# Mutations at the interface of an antibody Fv with a bacterial Holliday junction resolvase

The starting design was an antibody Fv whose heavy chain (HC) and light chain (LC) sat side by side on a bacterial Holliday junction resolvase. All structures and changes in binding were computed, and none was measured.

Target: MVNGKQKGSAGERELAGKLREHGFTARRSQQFCGAAGDSDVLCTELAEYHIECKRVEKLNVDNAMDQSLRDCKDKTPIVCHRRNHKPWLVTMYLEDWLKLVKNER

Starting design: VH: EVQLVESGGGLVQPGGSLRLSCAASGFSVYNYAMHWVRQAPGKGLEWVAAISVRFGLIYYADSVKGRFTISADTSKNTAYLQMNSLRAEDTAVYYCSRIVESPGGDVWGQGTLVTVSS VL: DIQMTQSPSSLSASVGDRVTITCRASQDTYDAVAWYQQKPGKAPKLLIYSADTLDSGVPSRFSGSRSGTDFTLTISSLQPEDFATYYCQQLVSYPYTFGQGTKVEIK

In silico complex, binder last:
């Protein structure tokens, strides 16, 4: 049986490293001590975001965003995701993205 | 080809100043954190400073805070380390580096020697 | 600041030997540790990142592992080109501190 459960630890290390190459202070969340609702990747400079990390070839973007929303508490829910040989992408709700664009003015 | 080339090292008296350059090719310094790492003769590696121009992030080792300034000029694709109030313990080979945690992404220059001596 | 304590500081070995170098972090670094090789007069070369992942072009005789805050670089069968100084570095928080280095010498 093909293992349909993808543990994201390798993807989380990959995302944390990608953030570090841009100069951010980032690491994987500690899986044994994490409370429900902890981000998959912690980034000091992006503390206002709840980051779900998906390293999969086919992403159900709605399910991933629903998970991020359930876990985000007061933070803005996002999903960082990547397929093999493709760049990292971020999915967020339109209204959250509009806040970013307006504030950059 | 991705390359980093340091320059600007030399002999300087204590209390003097030097500016090191790190010219990058094959990528934009705007998009990566650039690091300086030094190595005193016969000693180990010491991380010195980092800059991300794109995200406005700058960090220094305590040993150089207040004396060294890291900067970059994206139009010249070059990072800089301005070293002021130089001390004998600043004598080292200075490397610039793009630290990237992906296959083949890590890049170091050849280093430039700074000697602080009266 | 996170201190990286590397041991041994030097070792002598013969071609074909199994070599083990350890690095202990003073605080949790998670997987964010890299290993470098440096030969005299040359810049450091990345061998391993994320504690256990080989960089492109690095021979499979090199491996890395983590147990808590203890990190290990292993060379399974030492080759003549492996005589060098090895450094660990933590990448979890600034300053990105290195270990003191381990010089591997021919016996």
């Amino acid at each position: 049986m093909v293992n349909g459960k993808q543990k994201g630890s390798a993807g989380e290390r990959e995302l944390a490293g990608k953030l570090r190459e841009h100069g951010f202070t980032a690491r994987r969340s500690q899986q044994f001590c994490g409370a429900a609702g902890d981000s998959d990747v912690l980034c000091t400079e992006l503390a206002e975001y709840h980051i779900e990390c998906k390293r999969v070839e086919k992403l159900n973007v709605d399910n991933a965003m629903d998970q991020s929303l359930r876990d985000c508490k007061d933070k803005t829910p996002i999903v960082c995701h990547r397929r093999n040989h493709k760049p990292w992408l971020v999915t967020m709700y339109l209204e959250d993205w509009l806040k970013l664009v307006k504030n950059e003015r | 080809e991705v390359q980093l080339v340091e320059s600007g090292g030399g002999l300087v008296q204590p209390g003097g100043s030097l500016r090191l350059s790190c010219a990058a090719s094959g990528f934009s310094v705007y998009n990566y954190a650039m690091h300086w790492v030094r190595q005193a003769p016969g000693k180990g590696l010491e991380w010195v400073a980092a800059i991300s121009v794109r995200f406005g992030l700058i960090y220094y080792a305590d040993s150089v805070k207040g004396r060294f300034t890291i900067s970059a000029d994206t139009s010249k694709n070059t990072a800089y380390l301005q070293m002021n109030s130089l001390r004998a313990e600043d004598t080292a080979v200075y490397y610039c580096s793009r630290i990237v945690e992906s296959p083949g992404g890590d890049v170091w220059g050849q280093g430039t020697l700074v000697t602080v001596s009266s | 600041d996170i201190q990286m304590t590397q041991s041994p500081s030097s070792l002598s070995a013969s071609v074909g030997d199994r070599v083990t170098i350890t690095c202990r972090a003073s605080q949790d670094t998670y997987d964010a540790v890299a290993w470098y090789q440096q030969k005299p007069g040359k810049a450091p070369k990345l061998l391993i990142y994320s504690a256990d992942t080989l960089d492109s072009g690095v021979p499979s005789r090199f491996s890395g592992s983590r147990s808590g805050t203890d990190f290990t670089l292993t060379i399974s069968s030492l080759q003549p080109e492996d005589f060098a100084t090895y450094y660990c570095q933590q990448l979890v928080s600034y300053p990105y501190t290195f270990g003191q280095g381990t010089k591997v010498e021919i016996k």

Numbering is sequential along each chain. Binder residues are marked HC or LC, and unmarked residues belong to the target.

The HC covered the end of a target helix (Arg20, Glu21, His22) and the following loop (Gly23, Phe24). The LC faced Arg13, earlier in that helix, and a strand carrying Arg27 and Arg28. Each new design was built from the running best and compared with it.

## The LC loops

The predicted effect of LC p.Ala32Trp on binding was a large reduction. Alanine had only grazed Arg20, whereas tryptophan packed against Arg13, Ala16, Arg20 and Arg27. However, LC Asp31 lost its packing on Arg13 and HC Glu101 its packing on Gly17, suggesting that the bulky ring crowded its neighbors.

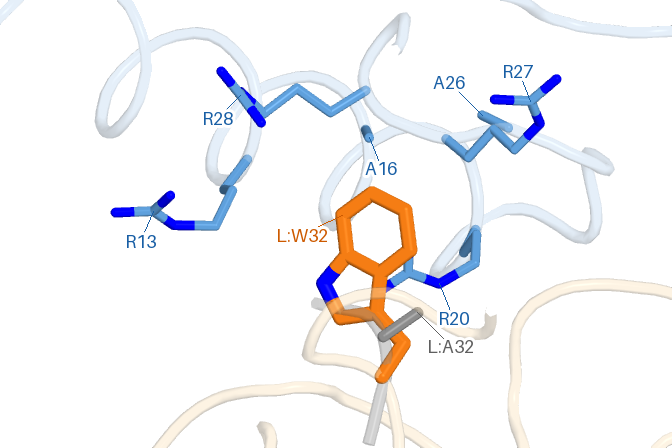
LC p.Ala32Trp near Arg13, Ala16, Arg20 and Arg27, with the old side chain gray, the new one orange and target residues blue. In every panel, a dashed line is a polar contact in that particular model; the text goes by what most predictions agree on, which may be fewer bonds.

With LC p.Tyr30Leu, the binder was predicted to hold the target about as firmly. Tyrosine had packed on Arg27 and Gln30, and leucine lay against Arg28 and Gln30, while framework LC Arg66 came near the like-charged Arg28. An aromatic ring appeared dispensable at this CDR-L1 position.

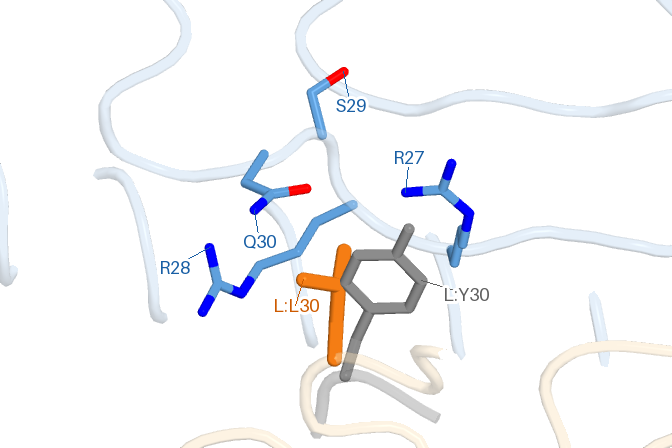
LC p.Tyr30Leu beside Arg27, Arg28 and Gln30.

The LC p.Tyr94Phe variant was modelled as binding about as tightly as the running best. Removing this CDR-L3 hydroxyl ended a hydrogen bond to the Gly23 backbone, leaving only faint contact with Gly23 and Thr25. HC Tyr59 bonded to that backbone instead, which may have compensated.

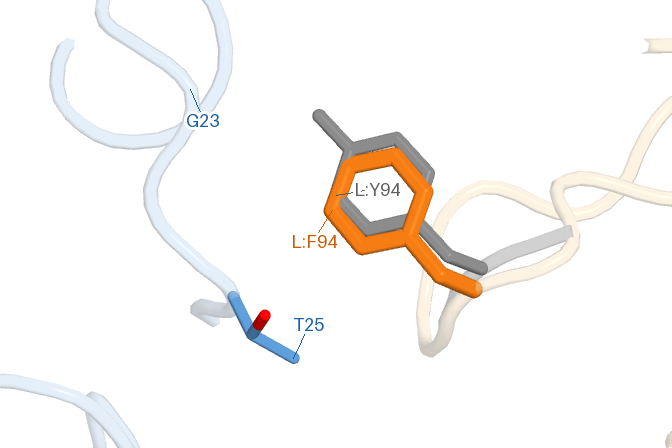
LC p.Tyr94Phe near Gly23 and Thr25.

## CDR-H2 and its partners

Computationally, the binder carrying HC p.Phe55Trp and HC p.Glu101Asp bound unfavorably compared with the running best. Tryptophan kept the packing on His22 and Phe24 and added a hydrogen bond to His22. The shorter aspartate in CDR-H3 kept the salt bridge to Arg20 but no longer packed on Gly17. Backbone hydrogen bonds from HC Asn31 to His22 and from LC Ser50 to Arg13 also disappeared. Either mutation could have been responsible.

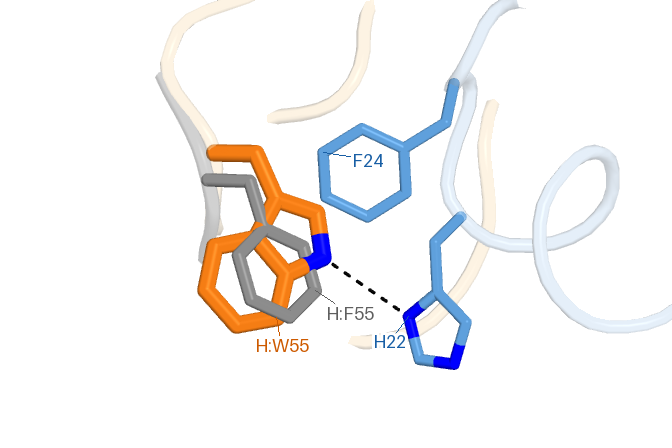
HC p.Phe55Trp against His22 and Phe24.

The form with HC p.Ser52Arg and LC p.Ser50Arg was predicted to grip the target far less tightly. The serines had formed hydrogen bonds with His22 and Arg13, respectively, but the variant could not be placed reliably. Arginine may have been too long for the HC site, or repelled by Arg13 at the LC site.

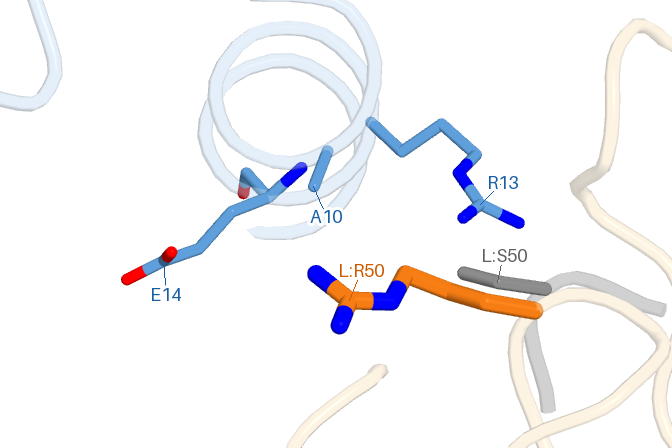
LC p.Ser50Arg, overlaid on the earlier design's pose, near Ala10, Arg13 and Glu14.

With HC p.Phe55Leu and HC p.Leu57Gln in place, predicted engagement was far worse, and the binding pose was uncertain. The original residues had together covered His22, Gly23 and Phe24. A smaller side chain and a polar one plausibly weakened this hydrophobic cover.

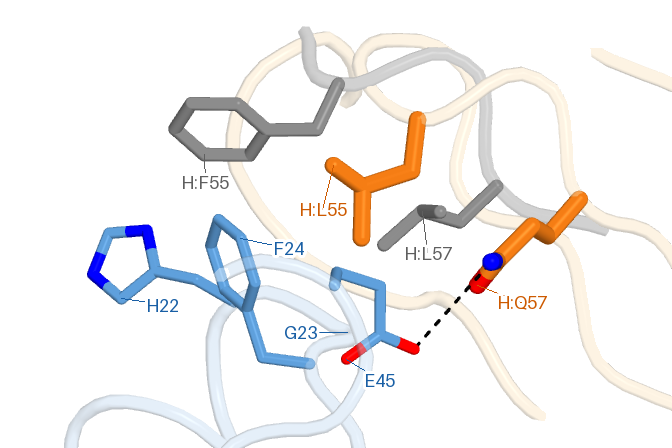
HC p.Phe55Leu and HC p.Leu57Gln near His22, Gly23, Phe24 and Glu45.

The predicted effect of HC p.Leu57Phe with LC p.Tyr30Trp was an improvement, and this design became the running best. Phenylalanine kept leucine's packing on Gly23 and Phe24 and also reached Glu45. Tryptophan packed on Arg27, with the Gln30 contact absent from this model. HC Tyr59 replaced LC Tyr94 in bonding to the Gly23 backbone. Broader cover of the loop may have helped, although neither mutation was tested alone.

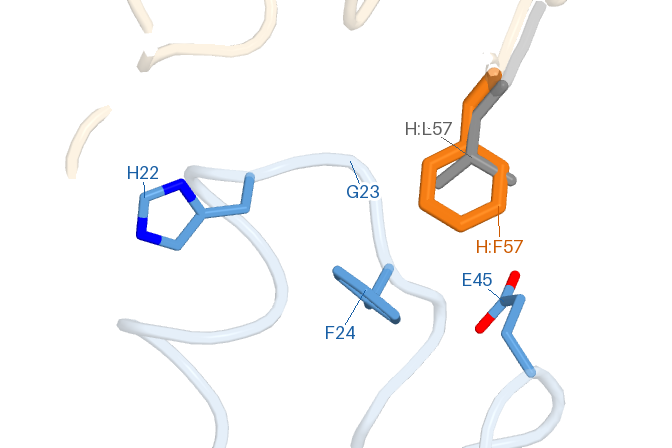
HC p.Leu57Phe against Gly23, Phe24 and Glu45.

## The helix face

With HC p.Tyr32Gly, the binder was predicted to hold the target far less firmly. This CDR-H1 tyrosine had packed on Glu21, whereas glycine scarcely reached Glu21 or His22. A new salt bridge from HC Arg98 to Glu21 did not make up the difference. The ring probably supplied important packing, and glycine may also have loosened the loop.

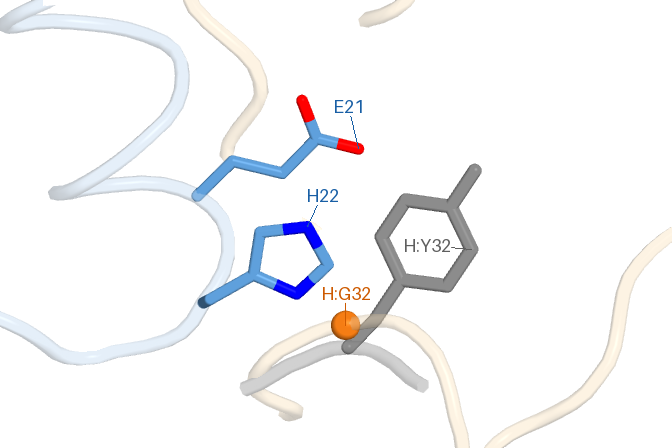
HC p.Tyr32Gly near Glu21 and His22.

The variant with HC p.Tyr32Trp and HC p.Glu101Arg was modelled as binding far less tightly, with no dependable pose. Tyrosine had rested on Glu21, and glutamate had packed on Gly17 and Arg20 while forming a salt bridge to the latter. Reversing that charge probably introduced repulsion, though the larger ring may also have fitted poorly.

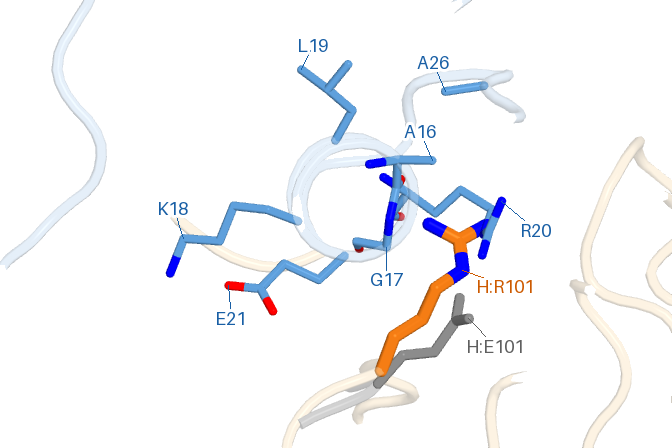
HC p.Glu101Arg, overlaid on the earlier design's pose, near Gly17, Arg20 and Glu21.

Computationally, the binder carrying LC p.Ser50Tyr bound favorably, and it became the running best. In the preceding best design, this CDR-L2 serine had made little contact with Arg13. Tyrosine packed on Arg13 and hydrogen-bonded to its backbone, and LC Asp31 regained a salt bridge to Arg28. An aromatic ring can lie along an arginine without charge repulsion, which likely contributed.

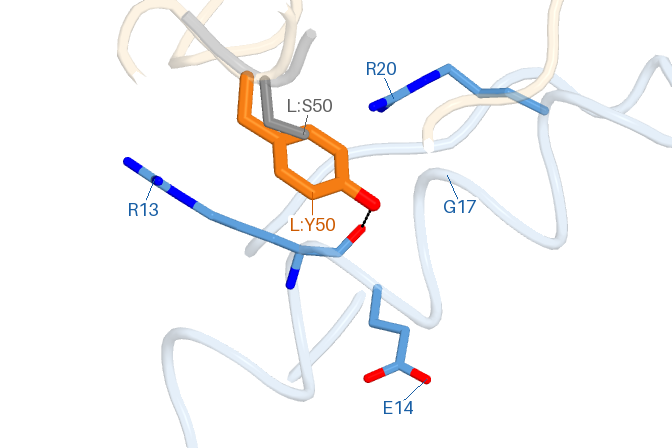
LC p.Ser50Tyr beside Arg13, Glu14, Gly17 and Arg20.

The form with HC p.Tyr32Gln and LC p.Leu91Ser was predicted to grip the target less tightly. Glutamine only brushed Glu21, where tyrosine had packed. Serine in CDR-L3, like leucine, hardly touched Arg20, and HC Tyr59 gained a hydrogen bond to Glu45. Loss of the ring was a plausible cause, consistent with the glycine result, but it was not isolated.

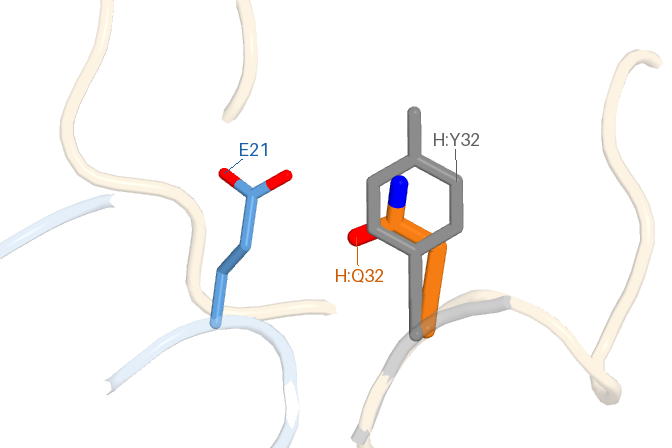
HC p.Tyr32Gln near Glu21.

With LC p.Tyr50Lys and LC p.Thr53Tyr in place, predicted engagement was far worse. Lysine still packed on Arg13 and hydrogen-bonded to it through its own backbone, and the new tyrosine packed on Arg13 where threonine had barely reached. LC Asp31 lost its salt bridge to Arg28. Positive charge beside Arg13 may have outweighed the added packing.

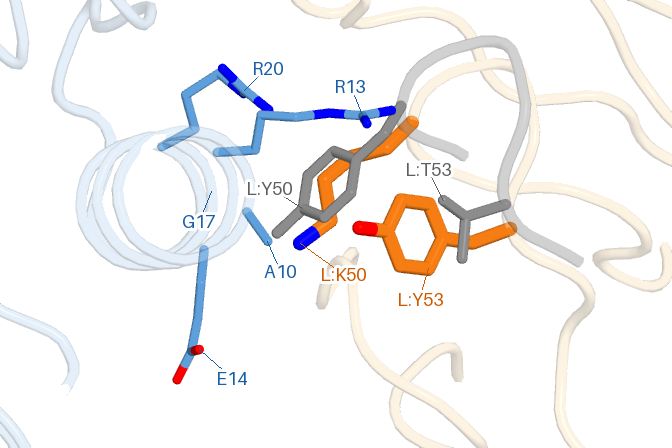
LC p.Tyr50Lys and LC p.Thr53Tyr near Ala10, Arg13 and Glu14.

## The Gly23 loop and the flanking charges

The predicted effect of HC p.Phe55Tyr was neutral. Both rings packed on His22 and Phe24, and the added hydroxyl found no target partner.

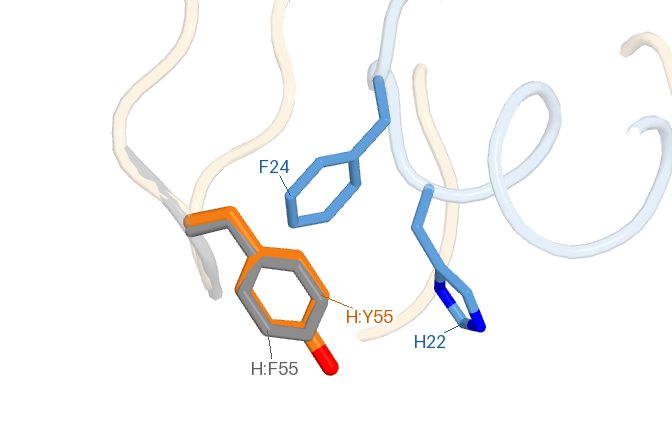
HC p.Phe55Tyr against His22 and Phe24.

With HC p.Val100Arg and LC p.Trp30Asp, the binder was predicted to hold the target more firmly, making this the running best. Arginine kept valine's packing on Glu21 and added a salt bridge to it, despite approaching the positive Lys18. Where tryptophan had packed on Arg27 and Gln30 in the preceding best design, aspartate packed on Arg27 and Arg28, forming a salt bridge and a hydrogen bond to the backbone of Arg28. LC Asp28 gained a salt bridge to Arg27 and a hydrogen bond to Gln30, while LC Arg66 approached the like-charged Arg28. Both mutations matched a local target charge, and their contributions could not be separated.

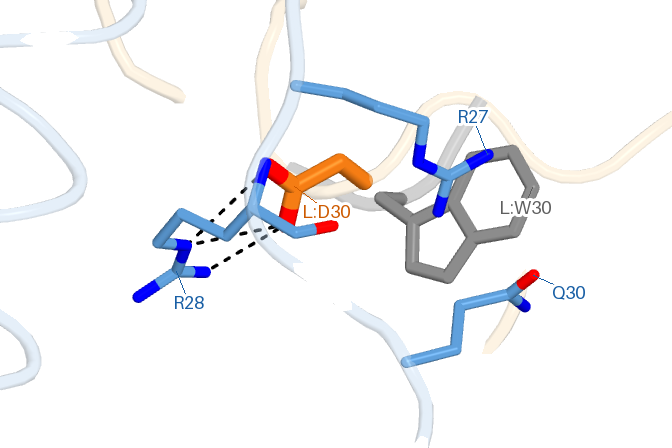
LC p.Trp30Asp beside Arg27, Arg28 and Gln30.

The variant with HC p.Phe55Leu and HC p.Phe57Trp was modelled as binding far less tightly. Leucine packed on Gly23 and Phe24 but gave up His22. Tryptophan packed on Gly23 and bonded to its backbone but lost Phe24 and Glu45. HC Ser52 and HC Tyr59 lost their hydrogen bonds to the target backbone. Extra packing by HC Tyr32 and HC Glu101 apparently could not offset this rearrangement of CDR-H2.

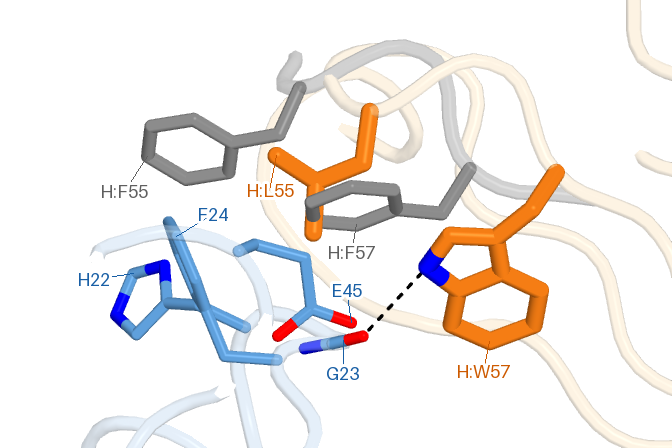
HC p.Phe57Trp and HC p.Phe55Leu near His22, Gly23, Phe24 and Glu45.

Computationally, the binder carrying HC p.Phe57Leu and LC p.Tyr94Glu bound very unfavorably compared with the running best. Leucine kept Gly23 and Phe24 but lost Glu45. Glutamate made no lasting target contact, where tyrosine had lightly touched Arg20, Gly23 and Thr25. LC Tyr50 lost its hydrogen bond to Arg13, and LC Ala32 gained packing on Arg20. These modest changes did not fully explain so large a loss.

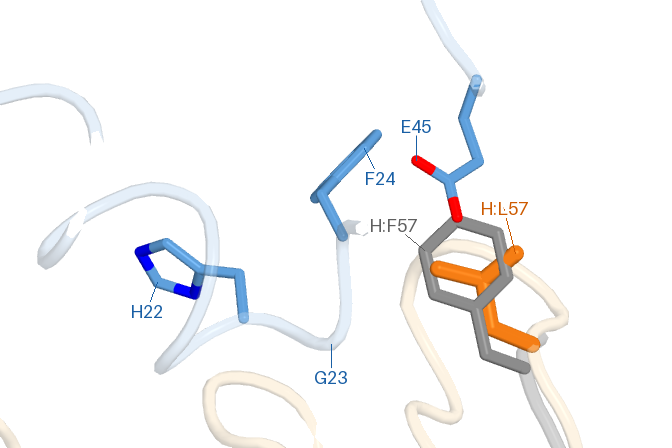
HC p.Phe57Leu near Gly23, Phe24 and Glu45.

## The whole interface

The best design overall carried HC p.Leu57Phe, HC p.Val100Arg, LC p.Tyr30Asp and LC p.Ser50Tyr. It was predicted to bind far better than the starting design, with a confidently modelled interface.

Final design: VH: EVQLVESGGGLVQPGGSLRLSCAASGFSVYNYAMHWVRQAPGKGLEWVAAISVRFGFIYYADSVKGRFTISADTSKNTAYLQMNSLRAEDTAVYYCSRIRESPGGDVWGQGTLVTVSS VL: DIQMTQSPSSLSASVGDRVTITCRASQDTDDAVAWYQQKPGKAPKLLIYYADTLDSGVPSRFSGSRSGTDFTLTISSLQPEDFATYYCQQLVSYPYTFGQGTKVEIK

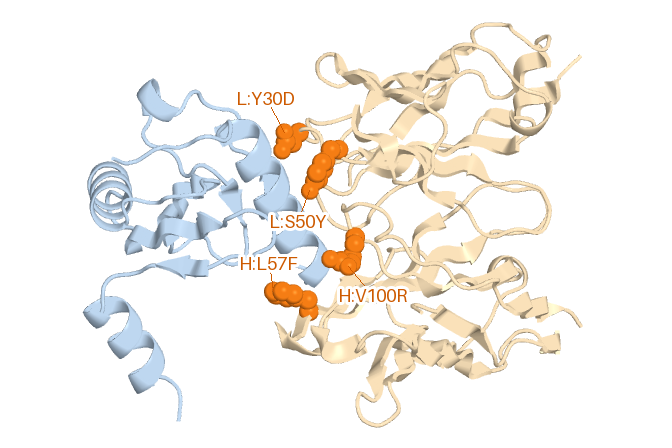
The final complex, with the target pale blue, the binder pale orange and side chains that differ from the start as orange spheres.

The predictions favored aromatic packing around the helix end and loop: tyrosine at HC 32 on Glu21, phenylalanine or tyrosine at HC 55 on His22 and Phe24, and phenylalanine at HC 57. Hydrogen bonds from HC Asn31, HC Ala33, HC Ser52 and HC Tyr59 secured the same stretch. Tyrosine at LC 50, against Arg13, was the only improving mutation tested alone.

They also favored matched charges: arginine at HC 100 for Glu21, glutamate at HC 101 for Arg20, and aspartates at LC 28, 30, 31 and 52 for Arg13, Arg27 and Arg28.

Tryptophan at LC 32 and glycine at HC 32 were each predicted to be costly. On evidence from paired mutations only, the predictions also argued against positive charge at LC 50 or HC 101, arginine at HC 52, and leucine at HC 55.